# Editing an antibody Fv against a calcium-binding protein

The target, a calcium-binding protein from Thermoleptolyngbya oregonensis: MVGGPGDDVLRGGPGRDTFHLNAPGQGIDQINDFTPGVDRLRIAASDFENFQSAGPLQANRFAVGVAARTPLHRIIYNPLNGDLLYDANGSGDGVGAVQIAILPRNLSLSHSDILVM

The starting Fv: VH: DVQLQESGPSLVKPSQTLSLTCSVTGDSVTSKLWSWIRKFPGNRLEYMGFVVQSGKPVYNPSLKSRISITRDTSKNQYYLDLNSVTTEDTATYYCANNEGDYWGQGTLVTVSA VL: DIVLTQSPATLSVTPGNSVSLSCRASQSVDFELHWYQQKSHESPRLLIKYASTRASGIPSRFSGSGSGTDFTLSINSVETEDFGMYFCQQDKDLPKTFGGGTKLEIK

Predicted starting complex, target first:
């Protein structure tokens, strides 16, 4: 699933769906249904700074909560409001996180649900 | 360390339900995605299905309507039920986590009259 | 279903020599291709995940390469404990599928 630039509302339907996320600053897509362990989020490494090579998002790059807690965190999921954030330097020098999507609240989202291309 | 152990009958008659248990130790049955895989005579492997952390199952469509994968968090176990078996269901059955890091030792189930 | 075709079906090798095993997918699986080893009377053992990442505890003589539809498992300097079956497995689309396997045997 690709929403394109701007803020889009996406729905995957039954089966395994893959949602391609926008680069930071290119709009915030709303994904209305997502099944952890089945559906996938996909991001392009070239769209993000200080990121990893292609593969599943590394566990030390992913945080569940309101903000990054280590300098390695890059993707943050807030289960209370569904925000998915990108933080270029993690808990570093106060550079703010950028919202890149909104997901359903209260997902058991895992780093392995996110694929880096 | 995580360990998986299959248990259940080694012989099942055609048309009956094959029921297997996977006992998980060293981790919670709710902390990972848990799978059933089988190996037929002739070394063909088939991914039967898995259960996600919420407890929702995902099945191979080839087994649709015959398969059920459930879990019991109080016993730290998950289960395979395969209905209406035929001799073509004779295989070694494995439980494993969905990423494939941990496998049970496997249990041979023979379907025979 | 995505079909994985492994070749050769059987590969005979003298210990100490190196080998390459092929896995081809009927459609792109991107990097979501994993390799397993299964010796007689044992459970499958994960070797390589996501085309090229060695699983924990796997010796460095095992390596994987490829993307899309063509994948290779390489075993540098085969050891006697390496003989057995090798399977590729894709996780791009459901259902997950396995290849038919390559038997690695002593020459």
């Amino acid at each position: 699933m690709v929403g394109g630039p701007g803020d889009d509302v996406l729905r995957g339907g039954p089966g395994r769906d893959t949602f391609h996320l926008n680069a930071p600053g290119q709009g915030i897509d709303q994904i209305n249904d997502f099944t952890p362990g089945v559906d996938r989020l996909r991001i392009a490494a070239s769209d993000f700074e200080n990121f990893q090579s292609a593969g599943p998002l590394q566990a030390n790059r992913f945080a569940v909560g309101v903000a990054a807690r280590t300098p390695l965190h890059r993707i943050i999921y807030n289960p209370l409001n569904g925000d998915l954030l990108y933080d270029a330097n993690g808990s570093g020098d106060g550079v703010g996180a950028v919202q890149i999507a909104i997901l359903p609240r209260n997902l058991s989202l895992s780093h392995s649900d996110i694929l880096v291309m | 360390d995580v360990q998986l152990q299959e248990s259940g009958p080694s012989l099942v008659k055609p048309s009956q339900t094959l029921s297997l248990t996977c006992s998980v130790t060293g981790d919670s049955v709710t902390s990972k995605l848990w799978s059933w895989i089988r190996k037929f005579p002739g070394n063909r492997l088939e991914y039967m299905g898995f259960v996600v952390q919420s407890g929702k199952p995902v099945y191979n469509p080839s087994l649709k309507s015959r398969i059920s994968i459930t879990r019991d968090t109080s016993k730290n176990q998950y289960y395979l039920d395969l209905n209406s078996v035929t001799t073509e269901d004779t295989a070694t059955y494995y439980c494993a986590n969905n990423e494939g890091d941990y496998w049970g030792q496997g249990t041979l189930v023979t379907v025979s009259a | 279903d995505i079909v994985l075709t492994q070749s050769p079906a059987t590969l005979s090798v003298t210990p100490g020599n190196s080998v390459s095993l092929s896995c081809r997918a009927s459609q792109s699986v991107d990097f979501e291709l994993h390799w397993y080893q299964q010796k007689s009377h044992e459970s499958p053992r994960l070797l390589i995940k996501y085309a090229s990442t060695r699983a924990s505890g796997i010796p460095s003589r095992f390596s994987g390469s490829g993307s899309g539809t063509d994948f290779t498992l390489s075993i540098n300097s085969v050891e006697t404990e390496d003989f057995g079956m090798y399977f590729c497995q894709q996780d791009k689309d459901l259902p997950k599928t396995f290849g038919g396997g390559t038997k690695l045997e002593i020459k």

Numbering is sequential along each chain. All structures and binding effects here come from prediction, not from experiment.

The site is largely loops, with Arg40 contributed by a strand. At the start, the heavy chain rests against target Gly37, while the light chain covers Ala54 to Pro56 and forms salt bridges with Arg16 and Arg40. Each design is built on the best so far, the reference, and its edits are kept only if it improves on it.

## Heavy-chain Phe50Lys and light-chain Lys92His

Heavy-chain Phe50 grazes target Gly37, and light-chain Lys92 grazes Arg16. The variant's predicted grip loosens sharply, and no reliable pose emerges. A new positive charge near target Arg16 may be unwelcome, but the edits cannot be separated here.

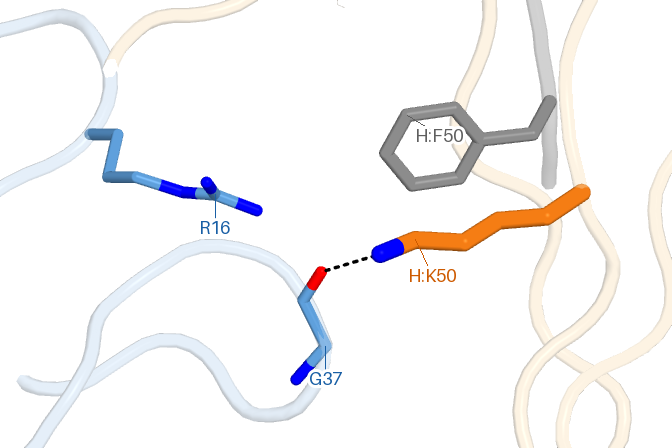
Heavy-chain Phe50Lys near target Arg16 and Gly37, with the old side chain gray, the new one orange and target residues blue. In every panel, a dashed line is a polar contact in that particular model; the text follows the consensus of the predictions, so the two can differ.

## Heavy-chain Leu33Gln and Val52His

Both original side chains lie against target Gly37. Owing to this pair of edits, the modelled complex strengthens, and the design becomes the reference.

The pose shifts. Heavy-chain Gln33 meets target Ser112, while His52 fits against Pro36, Gly37 and Asp113, hydrogen-bonding to the aspartate. Heavy-chain Phe50 settles onto Gly37 and Gln53 bonds to Ser110, although light-chain Asp91 loses its salt bridges. Polar side chains probably suit this serine- and aspartate-bearing patch better than aliphatic ones.

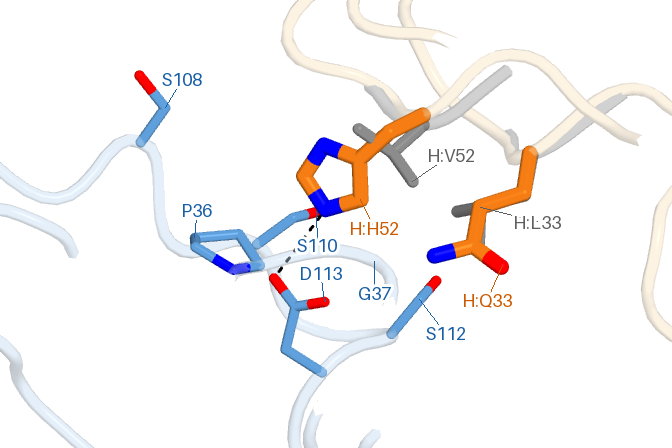
Heavy-chain Leu33Gln and Val52His near target Gly37, Ser112 and Asp113, with the old binder laid onto the new pose.

## Heavy-chain His52Tyr and light-chain Phe31Val

Heavy-chain His52 holds target Pro36, Gly37 and Asp113, and light-chain Phe31 now touches Met117. Against the reference, the variant is predicted to bind far more weakly. It has no dependable placement, and either edit could be responsible.

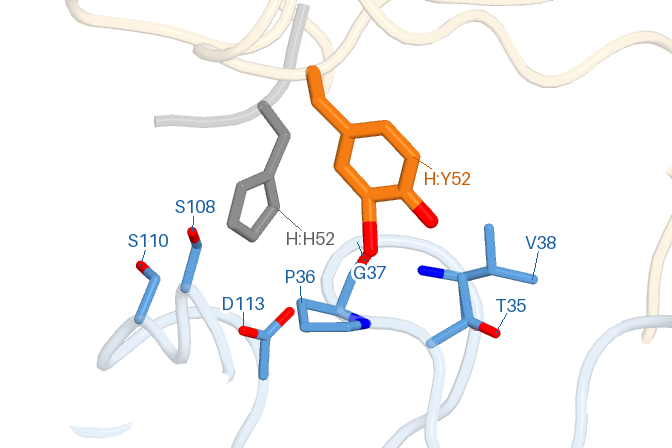
Heavy-chain His52Tyr near target Pro36, Gly37 and Asp113.

## Light-chain Leu94Asp

Leu94 lies against target Arg16 and Val38. The variant's computed grip loosens. Asp94 forms a salt bridge with Arg16 but leaves Val38, suggesting that the ion pair does not repay the lost nonpolar contact.

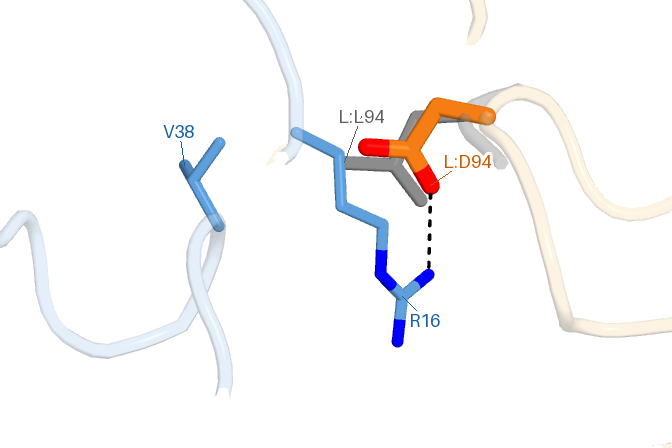
Light-chain Leu94Asp beside target Arg16 and Val38.

## Light-chain Leu94Tyr

The same leucine, spanning target Arg16 and Val38, becomes aromatic. With this edit, the predicted complex weakens. Tyr94 keeps Arg16 but also misses Val38, and a restored salt bridge from light-chain Asp91 to Arg16 does not compensate. Leucine's shape seems to matter.

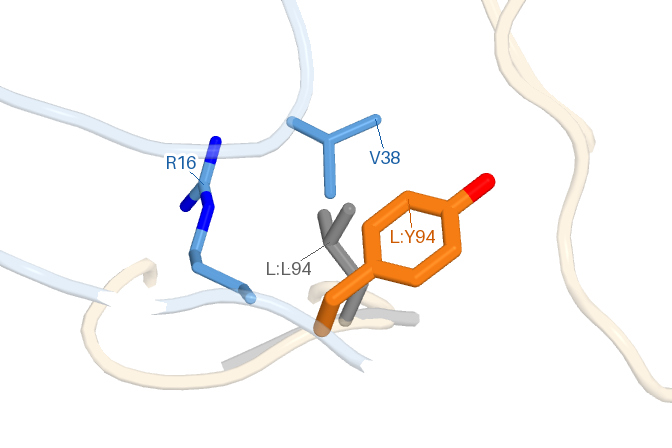
Light-chain Leu94Tyr beside target Arg16 and Val38.

## Light-chain Glu32Tyr and Tyr50Glu

Glu32 pairs with target Arg40, while Tyr50 covers Ala54, Gly55, Pro56, Leu115 and Met117. Predicted binding falls far below the reference, with no trustworthy pose. The swap removes an ion pair and puts charge against a nonpolar patch, either of which could be costly.

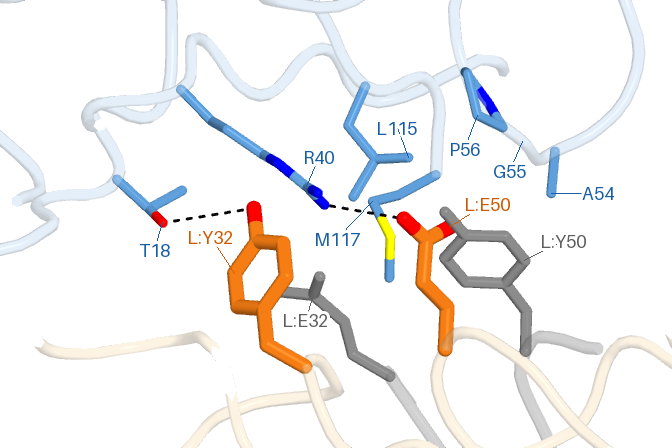
Light-chain Glu32Tyr and Tyr50Glu near target Arg40, Pro56, Leu115 and Met117.

## Heavy-chain Glu99Leu

Glu99, in CDR-H3, rests against target Pro56. The modelled grip slackens. Leu99 finds no lasting partner, although heavy-chain Gln33 gains a hydrogen bond to Ser112 and light-chain Asp91 a salt bridge to Arg16. Losing the proline contact may outweigh those gains.

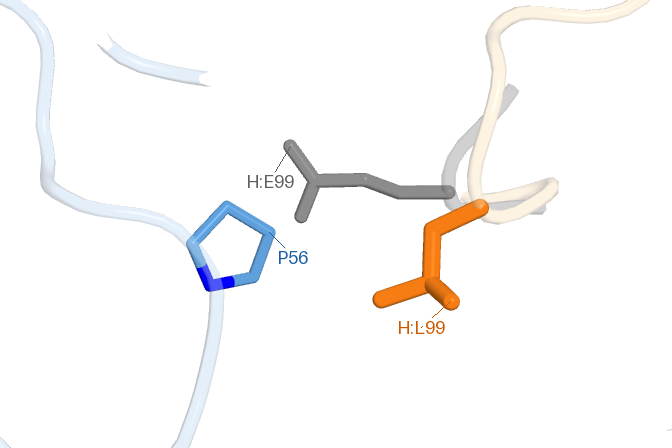
Heavy-chain Glu99Leu near target Pro56.

## Heavy-chain His52Tyr

This time only His52 changes, the residue that contacts target Pro36 and Gly37 and bonds to Asp113. Owing to this edit alone, the predicted complex weakens greatly and loses any well-defined pose. Tyrosine is probably too long to sit against the loop and bond to Asp113 as the imidazole does.

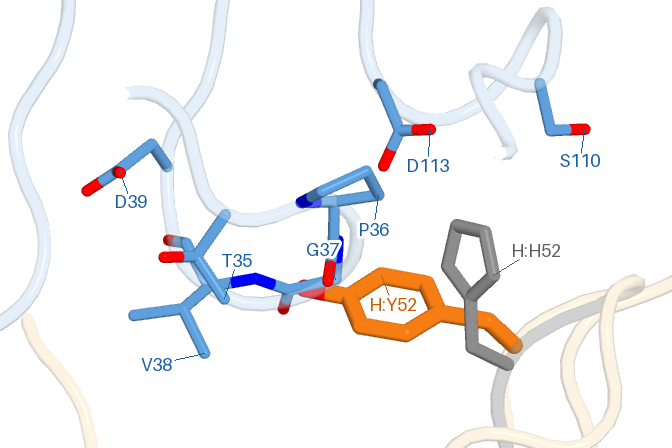
Heavy-chain His52Tyr near target Pro36, Gly37 and Asp113, with the variant laid onto the earlier pose.

## Light-chain Lys92Tyr

Lys92 only brushes target Arg16 and Arg40. Variant and reference are predicted to bind about equally. Tyr92 is just as peripheral, which likely explains the tolerance.

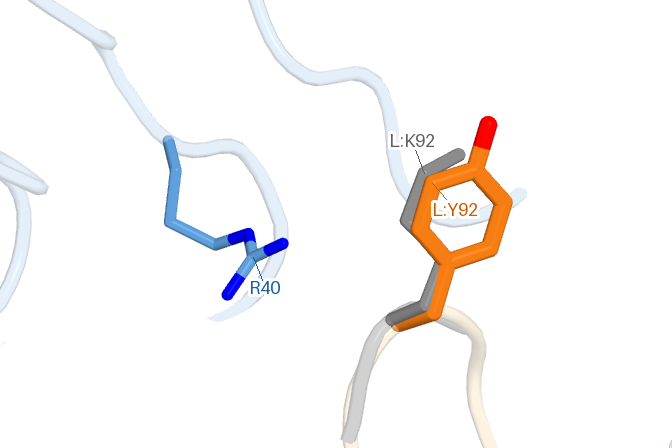
Light-chain Lys92Tyr near target Arg40.

## Light-chain Asp93Leu and Leu94Thr

Asp93 skims target Arg16, while Leu94 contacts both Arg16 and Val38. The predicted hold loosens. Leu93 makes no persistent contact, and the shorter Thr94 leaves Val38 and scarcely reaches Arg16. This fits the other replacements of Leu94, though removing an acid near the arginine may contribute.

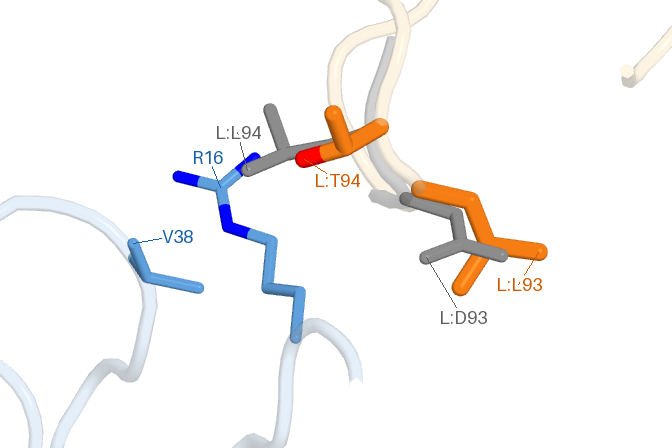
Light-chain Asp93Leu and Leu94Thr near target Arg16 and Val38.

## Heavy-chain Gln53Ser and light-chain Tyr50Leu

Heavy-chain Gln53 hydrogen-bonds to target Ser110 and Ser112, and light-chain Tyr50 spreads over the patch around Pro56. With both edits, the computed complex weakens. Ser53 bonds only to Ser110, although heavy-chain Gln33 picks up Ser112, and Leu50 retains just Ala54 and Met117. Both replacements seem to lack reach.

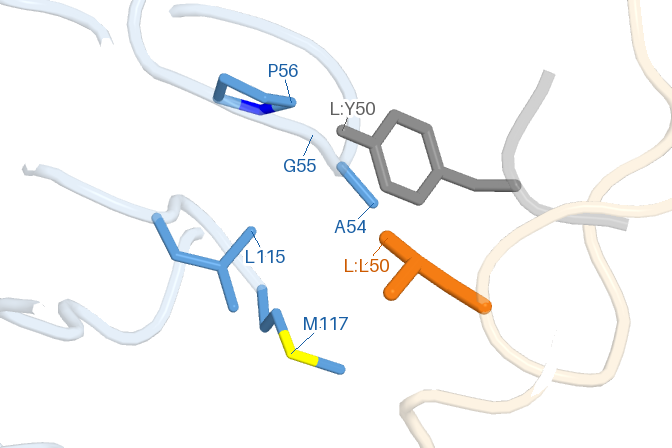
Light-chain Tyr50Leu near target Ala54, Gly55, Pro56, Leu115 and Met117.

## Light-chain Asp91Leu and Asp93Ile

Asp91 makes a backbone hydrogen bond with target Arg16, which Asp93 touches lightly. The variant is expected to bind more weakly than the reference. The backbone bond survives, but Ile93 has no stable partner and light-chain Tyr50 loses Ala54. Stripping negative charge from beside the target's arginines is a plausible cause.

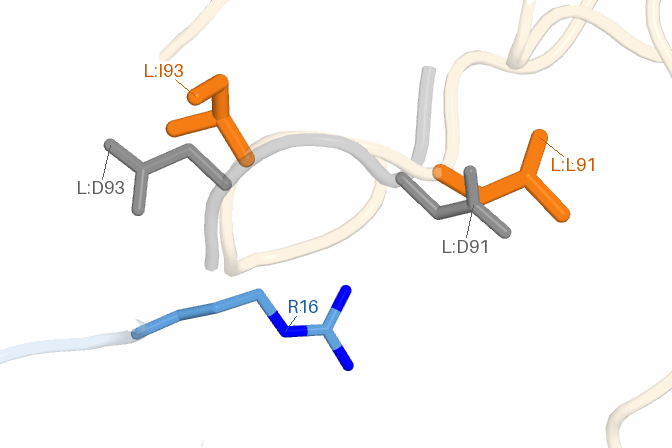
Light-chain Asp91Leu and Asp93Ile near target Arg16.

## Heavy-chain Ser54Thr

Ser54 makes glancing contact with target Ser108. The variant's predicted grip loosens. Thr54 actually sits more fully against Ser108, so the contacts do not explain the loss.

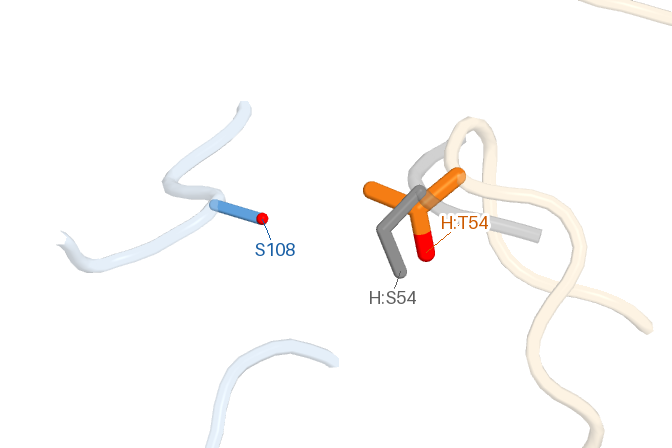
Heavy-chain Ser54Thr beside target Ser108.

## Heavy-chain His52Tyr and light-chain Phe31Tyr

Heavy-chain His52 bonds to target Asp113 beside Pro36 and Gly37, and light-chain Phe31 leans on Met117. With these edits, the modelled complex weakens drastically and has no credible pose. His52Tyr does this by itself, so we learn little about light-chain Tyr31.

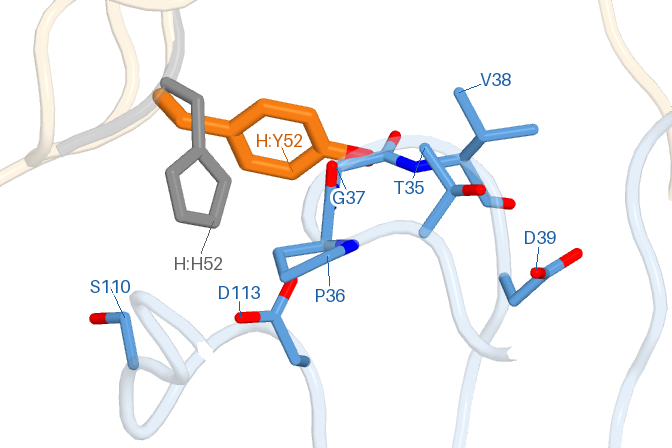
Heavy-chain His52Tyr near target Pro36, Gly37 and Asp113, with the variant superposed on the earlier pose.

## Heavy-chain Phe50Tyr and light-chain Asp91Glu

Heavy-chain Phe50 lies against target Gly37, and light-chain Asp91 has its backbone bond with Arg16. Predicted binding is about level with the reference, so neither edit is kept. Tyr50 hydrogen-bonds to the Gly37 backbone and Glu91 adds a salt bridge to Arg40, while heavy-chain Val58 leaves Gly37. The new polar contacts may only repay the cost of displacing water.

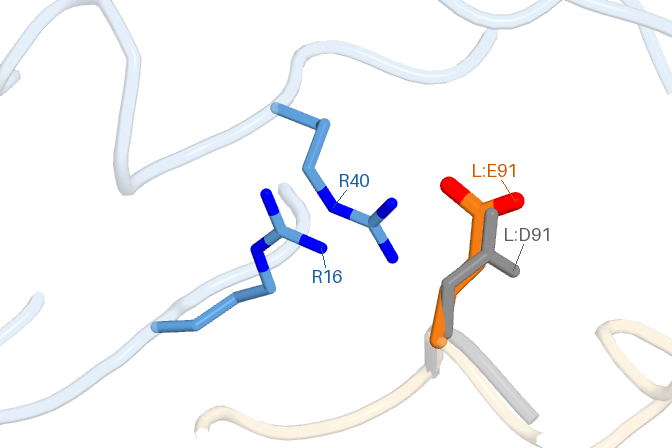
Light-chain Asp91Glu near target Arg16 and Arg40.

## Light-chain Phe31Ile

Phe31 rests on target Met117. The variant's predicted grip tightens, and it becomes the reference. Ile31 keeps the methionine contact, and light-chain Asp30 now reaches Met117 as light-chain Tyr50 lets go of it. The smaller, branched side chain may let CDR-L1 settle more closely.

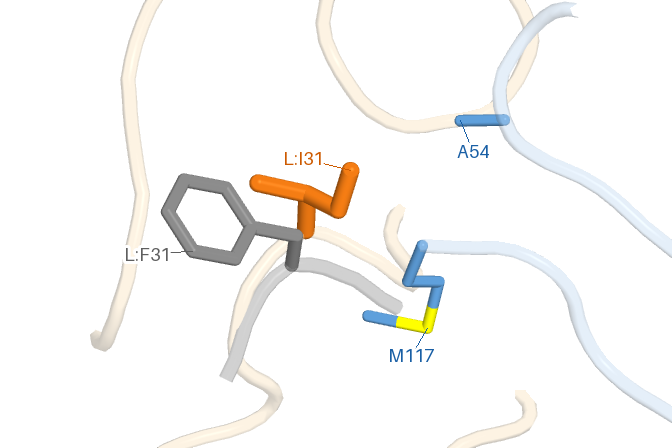
Light-chain Phe31Ile near target Ala54 and Met117.

## Light-chain Asp91Glu and Lys92His

Asp91 makes backbone hydrogen bonds with target Arg16 and Arg40, both of which Lys92 merely skirts. With these edits, the computed complex stays about as stable, and the reference stands. Glu91 trades the backbone bond with Arg40 for a salt bridge, His92 remains marginal, and light-chain Asp30 loses Met117. Since His92 is tolerated here, heavy-chain Phe50Lys is the likelier culprit in the first design, albeit on a different background.

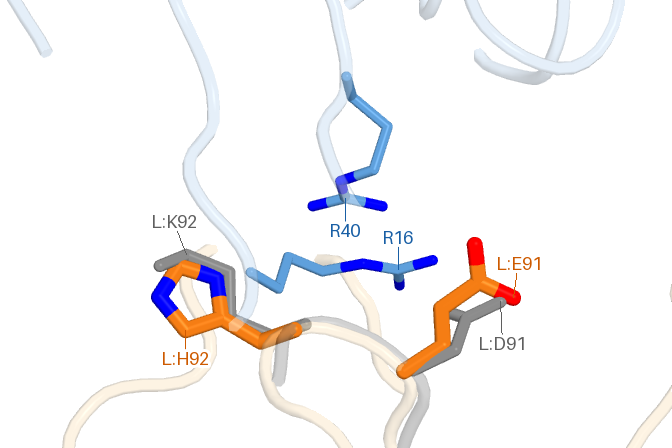
Light-chain Asp91Glu and Lys92His near target Arg16 and Arg40.

## Heavy-chain Phe50Tyr and Asn98Asp

Phe50 contacts target Gly37, while Asn98 has no consistent partner. The variant is predicted to bind more tightly than the reference, and replaces it.

Heavy-chain Tyr50 hydrogen-bonds to both Arg16 and the Gly37 backbone, and heavy-chain Ser31 gains a backbone bond with His111. Heavy-chain Val58 leaves Gly37 and light-chain Leu94 leaves Val38, so that contact is not indispensable. Asp98 stays off the target but could act through charge or loop shape. Phe50Tyr brought no gain in its earlier pairing, so neither edit can be credited alone.

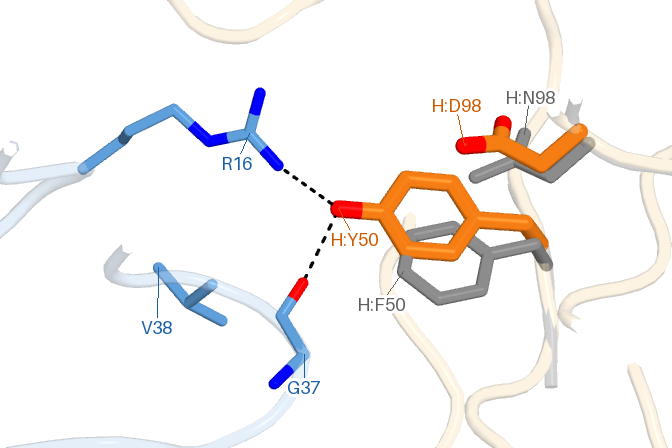
Heavy-chain Phe50Tyr and Asn98Asp, with target Arg16, Gly37 and Val38.

## What this target wants

The best design carries heavy-chain Leu33Gln, Phe50Tyr, Val52His and Asn98Asp with light-chain Phe31Ile. It has a confidently modelled interface and is predicted to bind far better than the start.

Its sequence: VH: DVQLQESGPSLVKPSQTLSLTCSVTGDSVTSKQWSWIRKFPGNRLEYMGYVHQSGKPVYNPSLKSRISITRDTSKNQYYLDLNSVTTEDTATYYCANDEGDYWGQGTLVTVSA VL: DIVLTQSPATLSVTPGNSVSLSCRASQSVDIELHWYQQKSHESPRLLIKYASTRASGIPSRFSGSGSGTDFTLSINSVETEDFGMYFCQQDKDLPKTFGGGTKLEIK

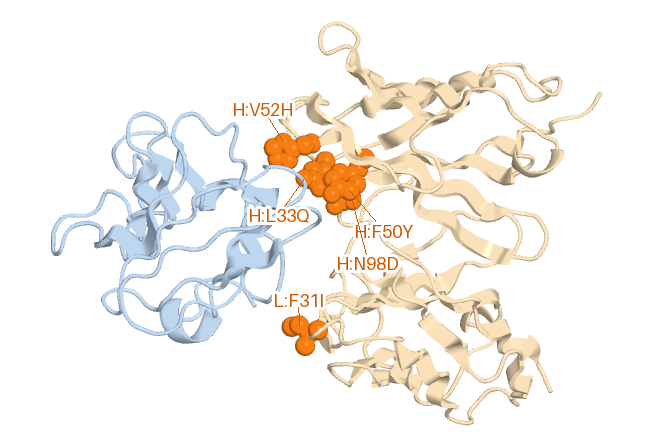
The final complex, with the target pale blue, the binder pale orange and side chains that differ from the start as orange spheres.

On the heavy chain, the predictions favor polar side chains that fit closely. His52 against target Pro36, Gly37 and Asp113 is the clearest requirement. Around it are Gln33 and Gln53 at the target's serines, Tyr50 linking Arg16 to Gly37, and Glu99 at Pro56.

On the light chain, they favor nonpolar contact from Ile31 at target Met117, Tyr50 across Ala54 to Pro56, and Leu94 at Arg16. Acids face the target's arginines: Asp30 at Arg42, Glu32 at Arg40, and aspartate or glutamate at position 91 near Arg16 and Arg40. Position 92 is permissive.

They disfavor tyrosine at heavy-chain 52, threonine at 54, leucine at 99 and probably lysine at 50. On the light chain, they argue against replacing Leu94 and, less certainly since those edits came in pairs, against replacing Tyr50 or exchanging acids for hydrophobic residues. An added salt bridge or closer contact does not by itself bring tighter predicted binding.